# Reading the interface of a minibinder for dTTP/UTP pyrophosphatase

The starting design is a 70-residue helical minibinder that rests its first and third helices against dTTP/UTP pyrophosphatase from Eubacteriales. All structures and binding effects described here are computed, and none has been measured.

Target sequence: MEIVLASASPRRKELLSLITEHFTVCPADADETLRDAPLSEEVTRLSRLKAEAVQAQHPNAVCIGSDTMVTIDGLRLGKPKDAGEAASMLRRLRGRTHEVLTGLAVLTPDGGAHTLHTCTRVTFRDFAEDELAAYLATGEPLDKAGAYGIQGHGALLIKGIEGDYYSVMGLPVAPLYTILRDIHAV

Starting binder sequence: QHRMTPDQLKSLLEFIRELAKDLPKAGEFEKAVEDIFKMVDKIGDDKELDYEVRRKIPELIREIAIARHQ

Predicted structure:
């Protein structure tokens, strides 16, 4: 059974590779504009929208979509445009616990859909301004939601998590594996 | 290291300038920041200059960190 990952994310590609060696990457071209709705619903909706956009081009494939939101104070933190915005985001997260929401959608050729979301609580250390500068200098913040990644140098800023590390990276691999086994795709 | 563009490096240098502005050695840090700004403007395709800029920025941050904790 053909499997298509509706994401250009290198991290999601790496994580799906834990489950199967046999899949195609097809970046999703979907309108990611948020509605005025709970972010847990939005992250799931966007995940499905990405998978649907790819399904049109791969009608006989299992299509996997995902979306990840770093949230605090009911707000989604996107990718920062520069070091100043990255610093503003990281200062907002500093010394606090925030939620990372990750949506998952698995669409089957027969019109079936399997959707879910995860919520992982991430707690940042009360890191100093020079630690912030050092992290900005890695360049890691500039292509990541919330201006950080848990896997790389961001590990030095994080006190701990409660939930699913792989969801924070961008893909809830165990739930995805379970779905793919249940539909006999792996 | 992720590869920052010249504009992203300049944005980072502005943050570093602010980090150092109220320290006893602020004048020395300001000059170091300005010198690196000039190097960034000259990078183009010069790989050695690119490497030198990316080496100097973490070094300057470490010097500032030391000054902030004294």
């Amino acid at each position: 059974m053909e499997i298509v990952l509706a994401s250009a994310s290198p991290r999601r590609k790496e994580l799906l590779s834990l489950i199967t060696e046999h899949f195609t990457v097809c970046p999703a071209d979907a309108d990611e504009t948020l509605r005025d709705a709970p972010l847990s619903e939005e992250v799931t909706r966007l995940s499905r929208l990405k998978a649907e956009a790819v399904q049109a081009q791969h009608p006989n494939a299992v299509c996997i979509g995902s979306d990840t939101m770093v949230t605090i104070d009911g707000l989604r933190l996107g990718k920062p445009k520069d070091a100043g915005e990255a610093a503003s985001m990281l200062r907002r997260l500093r010394g606090r616990t925030h939620e990372v929401l990750t949506g998952l959608a698995v669409l089957t050729p027969d019109g079936g859909a399997h959707t879910l979301h995860t919520c992982t609580r991430v707690t940042f250390r009360d890191f100093a301004e020079d630690e912030l500068a050092a992290y900005l200098a890695t360049g890691e913040p500039l292509d990541k939601a919330g201006a950080y990644g848990i896997q790389g140098h961001g590990a030095l800023l994080i006190k701990g998590i409660e939930g699913d590390y792989y969801s924070v990276m961008g893909l809830p691999v165990a739930p995805l594996y379970t779905i793919l086994r249940d539909i006999h795709a792996v | 290291q992720h590869r920052m563009t010249p504009d992203q490096l300049k944005s980072l240098l502005e943050f570093i300038r602010e980090l150092a502005k109220d320290l006893p050695k602020a004048g020395e840090f300001e000059k170091a920041v300005e010198d690196i700004f000039k190097m960034v403007d000259k990078i183009g395709d010069d790989k050695e200059l690119d490497y030198e800029v990316r080496r100097k920025i973490p070094e300057l941050i470490r010097e500032i960190a030391i000054a902030r904790h004294q």

On the binder's first helix, Phe15 lies among the target's Ala87, Arg91, Leu132, Ala133 and Leu136. Binder residues Gln8, Leu12 and Leu19 touch the target nearby, and Ser11 hydrogen-bonds to the backbone of target Ala83. From the third helix, Ile61 meets target Ala133 and Ala134, while Ala65 and His69 meet target Asp130. His2 and Met4, in the binder's opening loop, lie along target residues 137 to 142.

Each variant mutates the binder and is compared with the best design so far.

## 1. What comes of mutating arginine 54 to methionine, proline 58 to methionine and alanine 65 to glycine?

Predicted affinity increases, and this becomes the best design so far. Arg54 and Pro58, in the third helix, had no lasting contact, whereas Met54 reaches target Ala137 and Met58 reaches target Ala134. Gly65 largely withdraws from target Asp130, but binder Ile61 now touches that residue and binder Arg68 meets target Glu129.

Small alanines leave room for flexible, nonpolar methionines, and removing a proline may steady the helix. Either could contribute, but no mutation is tested alone.

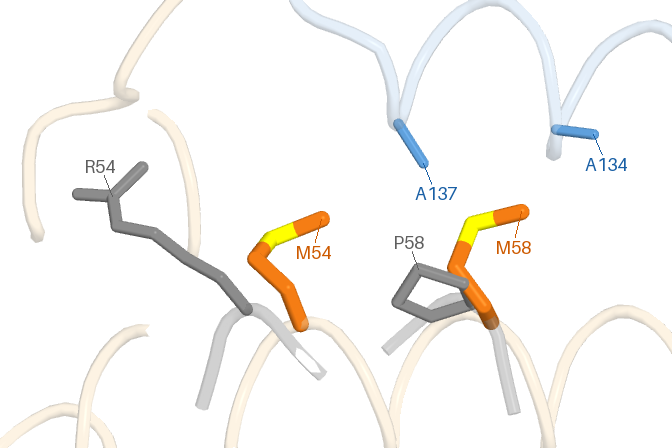
Proline 58 to methionine and arginine 54 to methionine near target Ala134 and Ala137, with old side chains gray, new ones orange and target residues blue. Only one of the repeated predictions is pictured each time, with dashes for its possible hydrogen bonds; the description keeps to bonds found in a majority of the models.

## 2. Does mutating glutamate 34 to glutamine matter?

The mutation is predicted to be harmless, but brings no gain and is not kept. Position 34 is in the binder's second helix, where neither the charged nor the neutral side chain engages the target.

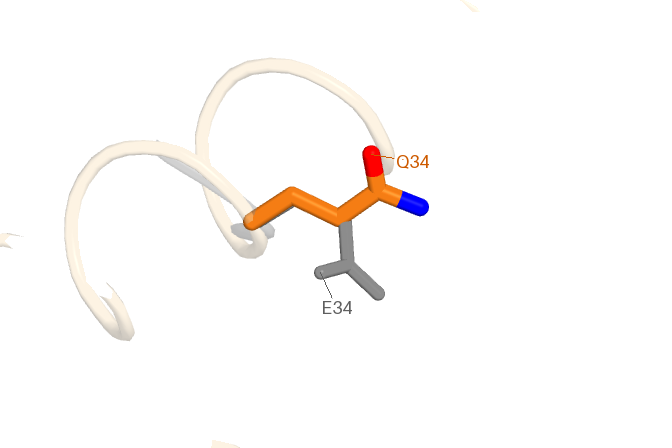
Glutamate 34 to glutamine, with no target residue close enough to be drawn.

## 3. How do histidine 2 to arginine, phenylalanine 15 to leucine and isoleucine 61 to leucine fare together?

The variant is predicted to bind far more weakly and is discarded. Leu15 retains only target Ala87 from the patch the ring covered, Leu61 loses target Asp130, and Arg2 merely grazes the loop that His2 touched. Binder Ser11 and His69 lose their hydrogen bonds, and Met58 leaves target Ala134.

Leucine is nonpolar but probably too small to replace the ring, although the other mutations may share responsibility.

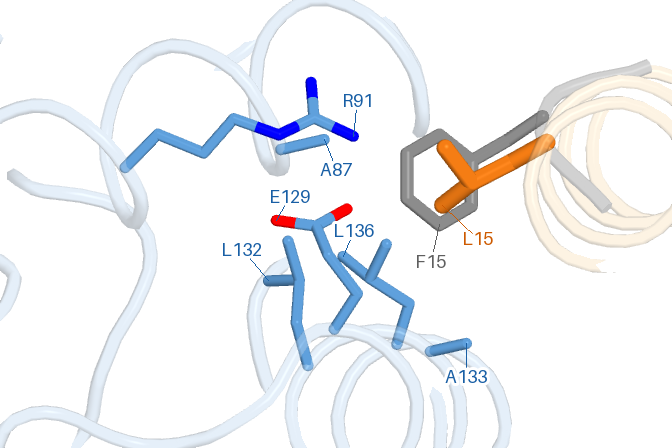
Phenylalanine 15 to leucine among target Ala87, Arg91, Leu132, Ala133 and Leu136.

## 4. What about methionine 58 to glutamine, arginine 68 to leucine and histidine 69 to phenylalanine?

The prediction comes out about level, so none is carried forward. Leu68 keeps target Glu129 and adds Asp130. However, Gln58 gives up target Ala134, and Phe69 cannot make the histidine's hydrogen bond to Asp130. Gains and losses along the third helix may cancel, or each may simply be small.

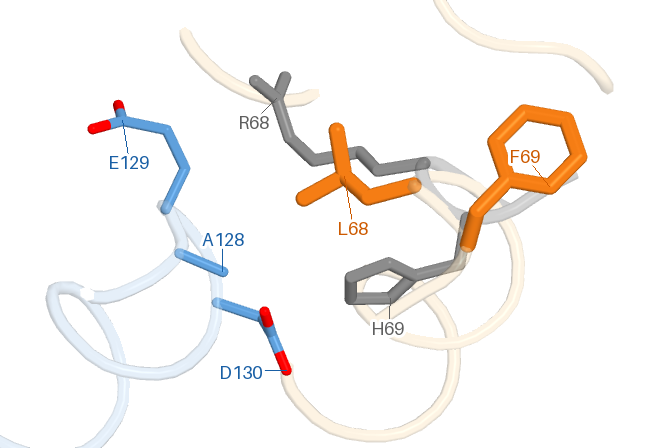
Arginine 68 to leucine and histidine 69 to phenylalanine beside target Ala128, Glu129 and Asp130.

## 5. What does histidine 2 to asparagine do?

Predicted affinity is essentially unchanged, and histidine stays. His2 rested on target Gly139, while Asn2 only brushes target Thr138, Gly139 and Asp143. That contact near the binder's tip appears to be worth little.

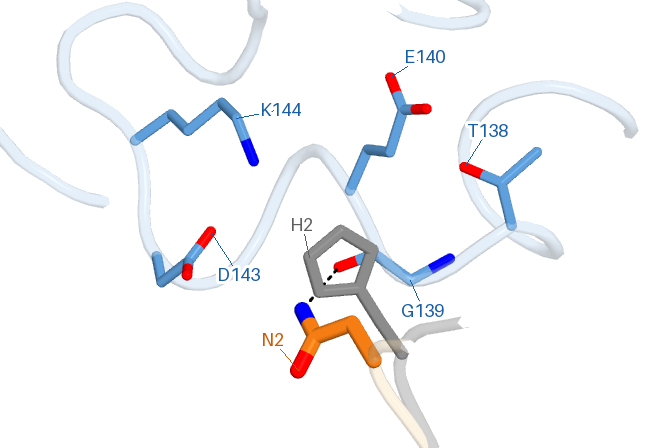
Histidine 2 to asparagine near target Thr138, Gly139, Glu140 and Asp143.

## 6. What if histidine 2 to asparagine comes with glutamine 8 to arginine and leucine 19 to valine?

This combination falls far behind in the prediction and is dropped. Asn2 now hydrogen-bonds to target Asp143, and Arg8 forms a salt bridge with it while still touching target Leu142. Val19 keeps the contact with target Glu129. Elsewhere, binder Met4 loses target Ala137 and binder His69 loses its hydrogen bond.

Asn2 alone was neutral, so suspicion falls on Arg8, Val19 or the combination. Exposed polar pairs often gain little because water competes for them, and valine suits a helix less well than leucine.

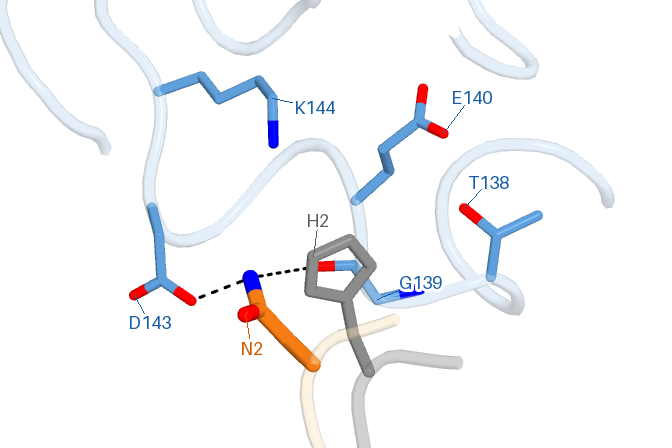
Histidine 2 to asparagine near target Gly139, Glu140, Asp143 and Lys144.

## 7. How does arginine 68 to isoleucine fare?

It is predicted to stabilize the complex, and the variant becomes the best design so far. Arg68 lay against target Glu129 without a salt bridge, whereas Ile68 contacts both Glu129 and Asp130.

Even acidic residues have nonpolar carbons, which a compact hydrophobic side chain can plausibly cover. Leucine reached the same residues in variant 4 with no net gain, but its companion mutations may have masked a benefit.

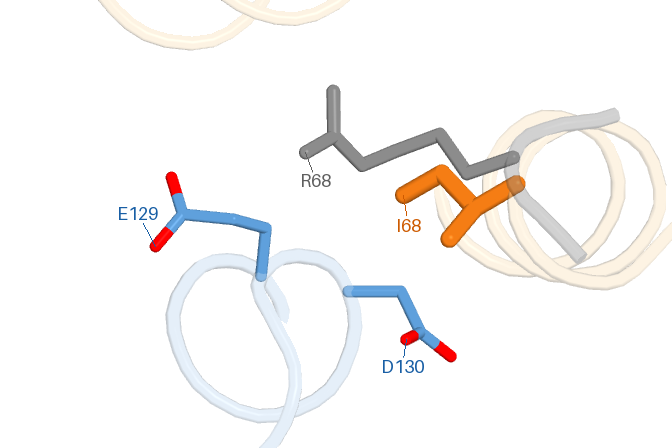
Arginine 68 to isoleucine beside target Glu129 and Asp130.

## 8. What is the effect of phenylalanine 15 to alanine?

Predicted affinity decreases, so phenylalanine stays. Ala15 touches only target Ala83, abandoning Ala87, Arg91, Leu132, Ala133 and Leu136. This single mutation isolates the ring's contribution, which most likely comes from burying the largely nonpolar surface between two target helices.

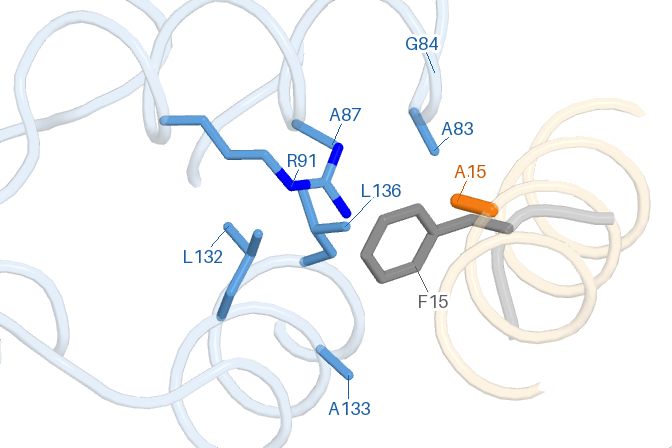
Phenylalanine 15 to alanine near target Ala83, Ala87, Arg91, Leu132, Ala133 and Leu136.

## 9. What follows from histidine 2 to phenylalanine, leucine 12 to threonine and phenylalanine 15 to tyrosine?

The set is predicted to be very harmful and is not kept. Tyr15 preserves most of the ring's packing and hydrogen-bonds to target Arg91 and Glu129, while Thr12 still meets target Leu136 and Ala137. Phe2 makes no lasting contact, and binder Ile68 loses Glu129.

These contacts do not readily explain so large a drop. One possibility is the cost of placing hydroxyl groups in a nonpolar patch.

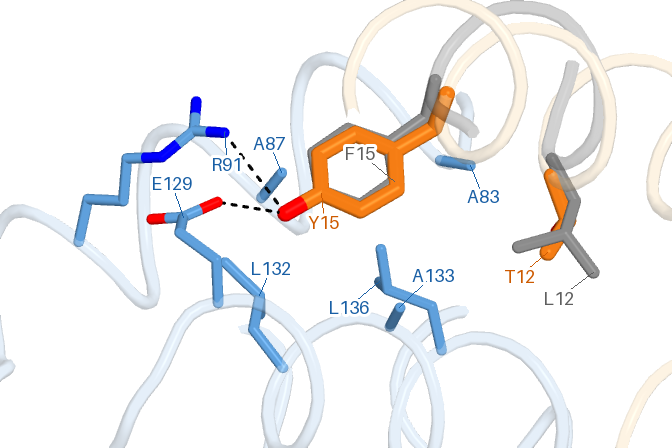
Phenylalanine 15 to tyrosine and leucine 12 to threonine near target Ala87, Arg91, Glu129, Leu132 and Leu136.

## 10. What happens with methionine 4 to arginine, glutamine 8 to methionine and methionine 54 to isoleucine?

Together they are predicted to destabilize the complex greatly, and all are dropped. Arg4 trades methionine's packing against target Ala137 and Gly139 for contact with Thr138 and backbone hydrogen bonds to Ala137 and Thr138. Met8 still touches target Leu142, but the shorter Ile54 no longer reaches Ala137, and binder Ile68 loses target Asp130.

Both methionines that covered Ala137 are gone, which may matter more than the new hydrogen bonds.

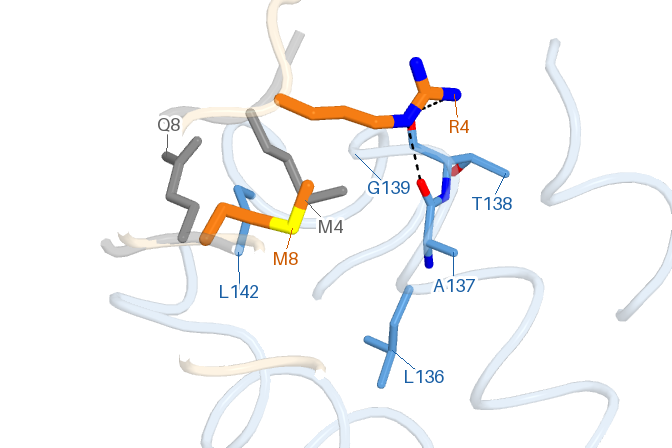
Methionine 4 to arginine and glutamine 8 to methionine near target Ala137, Thr138, Gly139 and Leu142.

## 11. How does the design respond to serine 11 to glutamate, isoleucine 61 to tyrosine and isoleucine 68 to glutamate?

It comes out far behind in the prediction, with no reliable binding arrangement, and is set aside. Only the former contacts offer clues. Glutamate cannot donate a hydrogen bond to the backbone of target Ala83 as serine can, tyrosine may crowd target Ala133 and Ala134, and Glu68 would face the like charges of target Glu129 and Asp130.

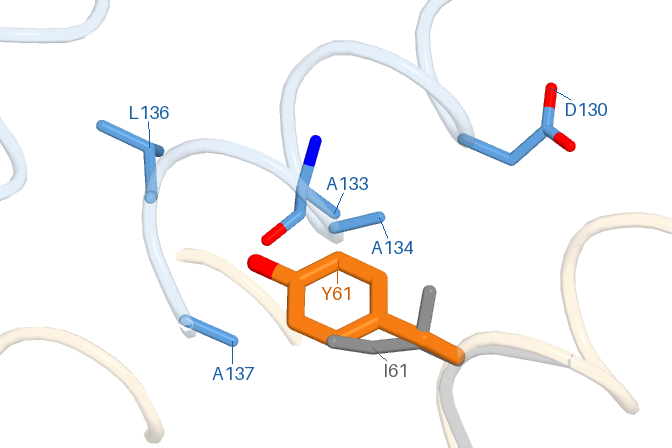
Isoleucine 61 to tyrosine, with the variant overlaid on the earlier design's pose, near target Asp130, Ala133 and Ala134.

## 12. What results from histidine 2 to lysine, methionine 4 to lysine and isoleucine 61 to threonine?

Predicted affinity decreases sharply, and the variant is rejected. The binder cannot be placed with confidence, so its new contacts are unknown. His2 had only grazed the target, but Met4 and Ile61 covered target Ala137, Gly139, Ala133 and Ala134. These residues offer no side-chain partner for a charge or hydroxyl, which may explain the loss.

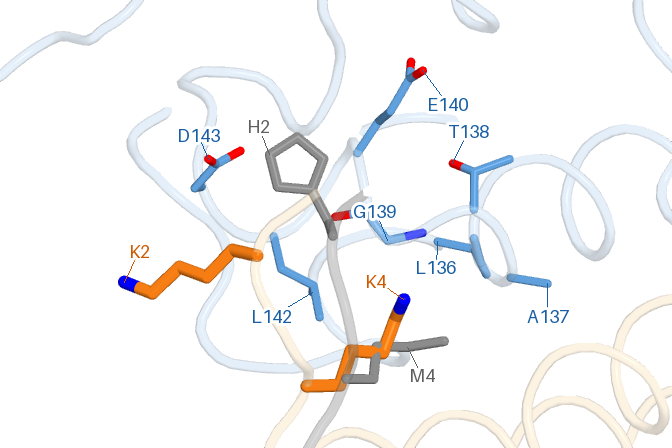
Methionine 4 to lysine and histidine 2 to lysine near target Ala137, Gly139, Glu140 and Asp143.

## 13. With Ile68 in place, does glutamate 34 to glutamine matter?

Again the prediction hardly moves, and glutamate stays. Both side chains remain clear of the target, so removing the charge leaves the interface much as it was.

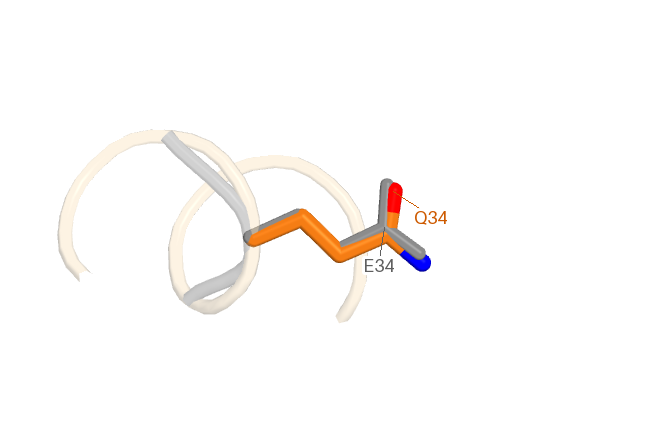
Glutamate 34 to glutamine, with no target residue within drawing range.

## 14. What does histidine 2 to arginine do alone?

It is predicted to be neutral and is not adopted. His2 skimmed target Thr138 and Glu140, and Arg2 skims Thr138, Gly139 and Asp143 without forming a salt bridge. This suggests that the loss in variant 3 arose mainly at binder position 15, position 61 or both.

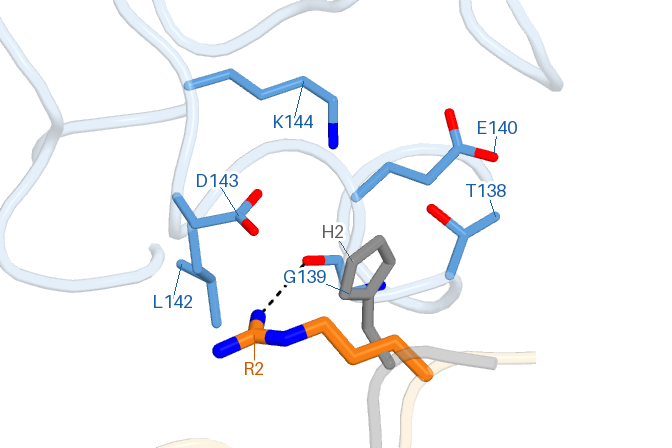
Histidine 2 to arginine near target Thr138, Gly139, Glu140 and Asp143.

## 15. What is the outcome of histidine 2 to threonine, leucine 12 to phenylalanine and phenylalanine 15 to isoleucine?

Much weaker binding is predicted, no dependable arrangement emerges, and the variant is discarded. His2 contributed little contact beforehand. Phe12 may be too bulky where leucine met target Leu136 and Ala137, and Ile15 probably cannot span the patch the ring covered, though their effects cannot be separated.

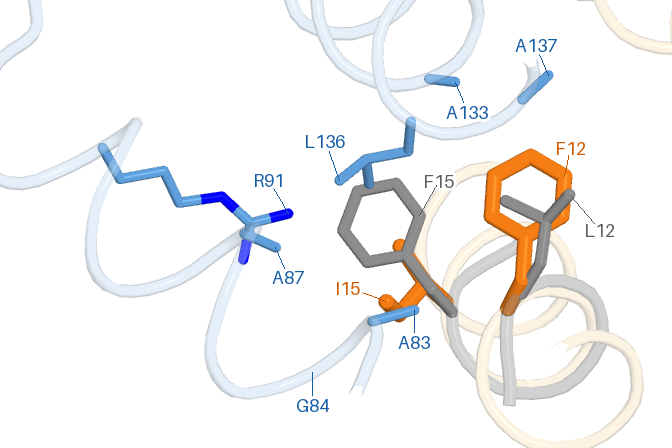
Phenylalanine 15 to isoleucine and leucine 12 to phenylalanine near target Ala87, Arg91, Ala133, Leu136 and Ala137.

## The resulting design

The best design overall is variant 7, which carries arginine 54 to methionine, proline 58 to methionine, alanine 65 to glycine and arginine 68 to isoleucine. It is predicted to bind more tightly than the start, with a confidently modelled interface, although Met58 no longer makes a steady contact.

Final binder sequence: QHRMTPDQLKSLLEFIRELAKDLPKAGEFEKAVEDIFKMVDKIGDDKELDYEVMRKIMELIREIGIAIHQ

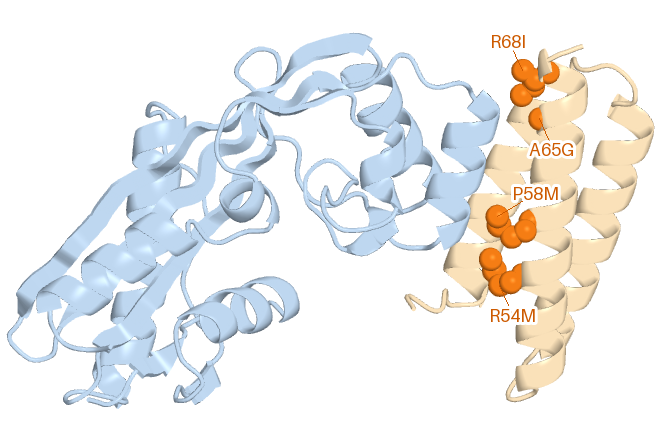
The whole final complex, with the target pale blue, the binder pale orange and side chains that differ from the start as orange spheres.

## What this target wants from a binder

The predictions favor nonpolar cover of the target's alanine-rich helical surface. The clearest single-mutation evidence supports phenylalanine at binder position 15, against target Ala87, Arg91, Leu132, Ala133 and Leu136, and isoleucine at position 68, against target Glu129 and Asp130.

Combined mutations suggest, less firmly, keeping binder Leu12 and Ile61 as medium-sized hydrophobic side chains, with Met4 and Met54 reaching target Ala137. Binder Gln8 and Leu19 line the edges, and Ser11 and His69 supply hydrogen bonds. Binder positions 2 and 34 tolerate the single mutations tried, without benefit.

The predictions argue against shrinking residue 15 and, more tentatively, against adding charge, hydroxyls or bulk over the nonpolar patch, or an acid at position 68. New hydrogen bonds and salt bridges do not rescue the variants that lose packing elsewhere.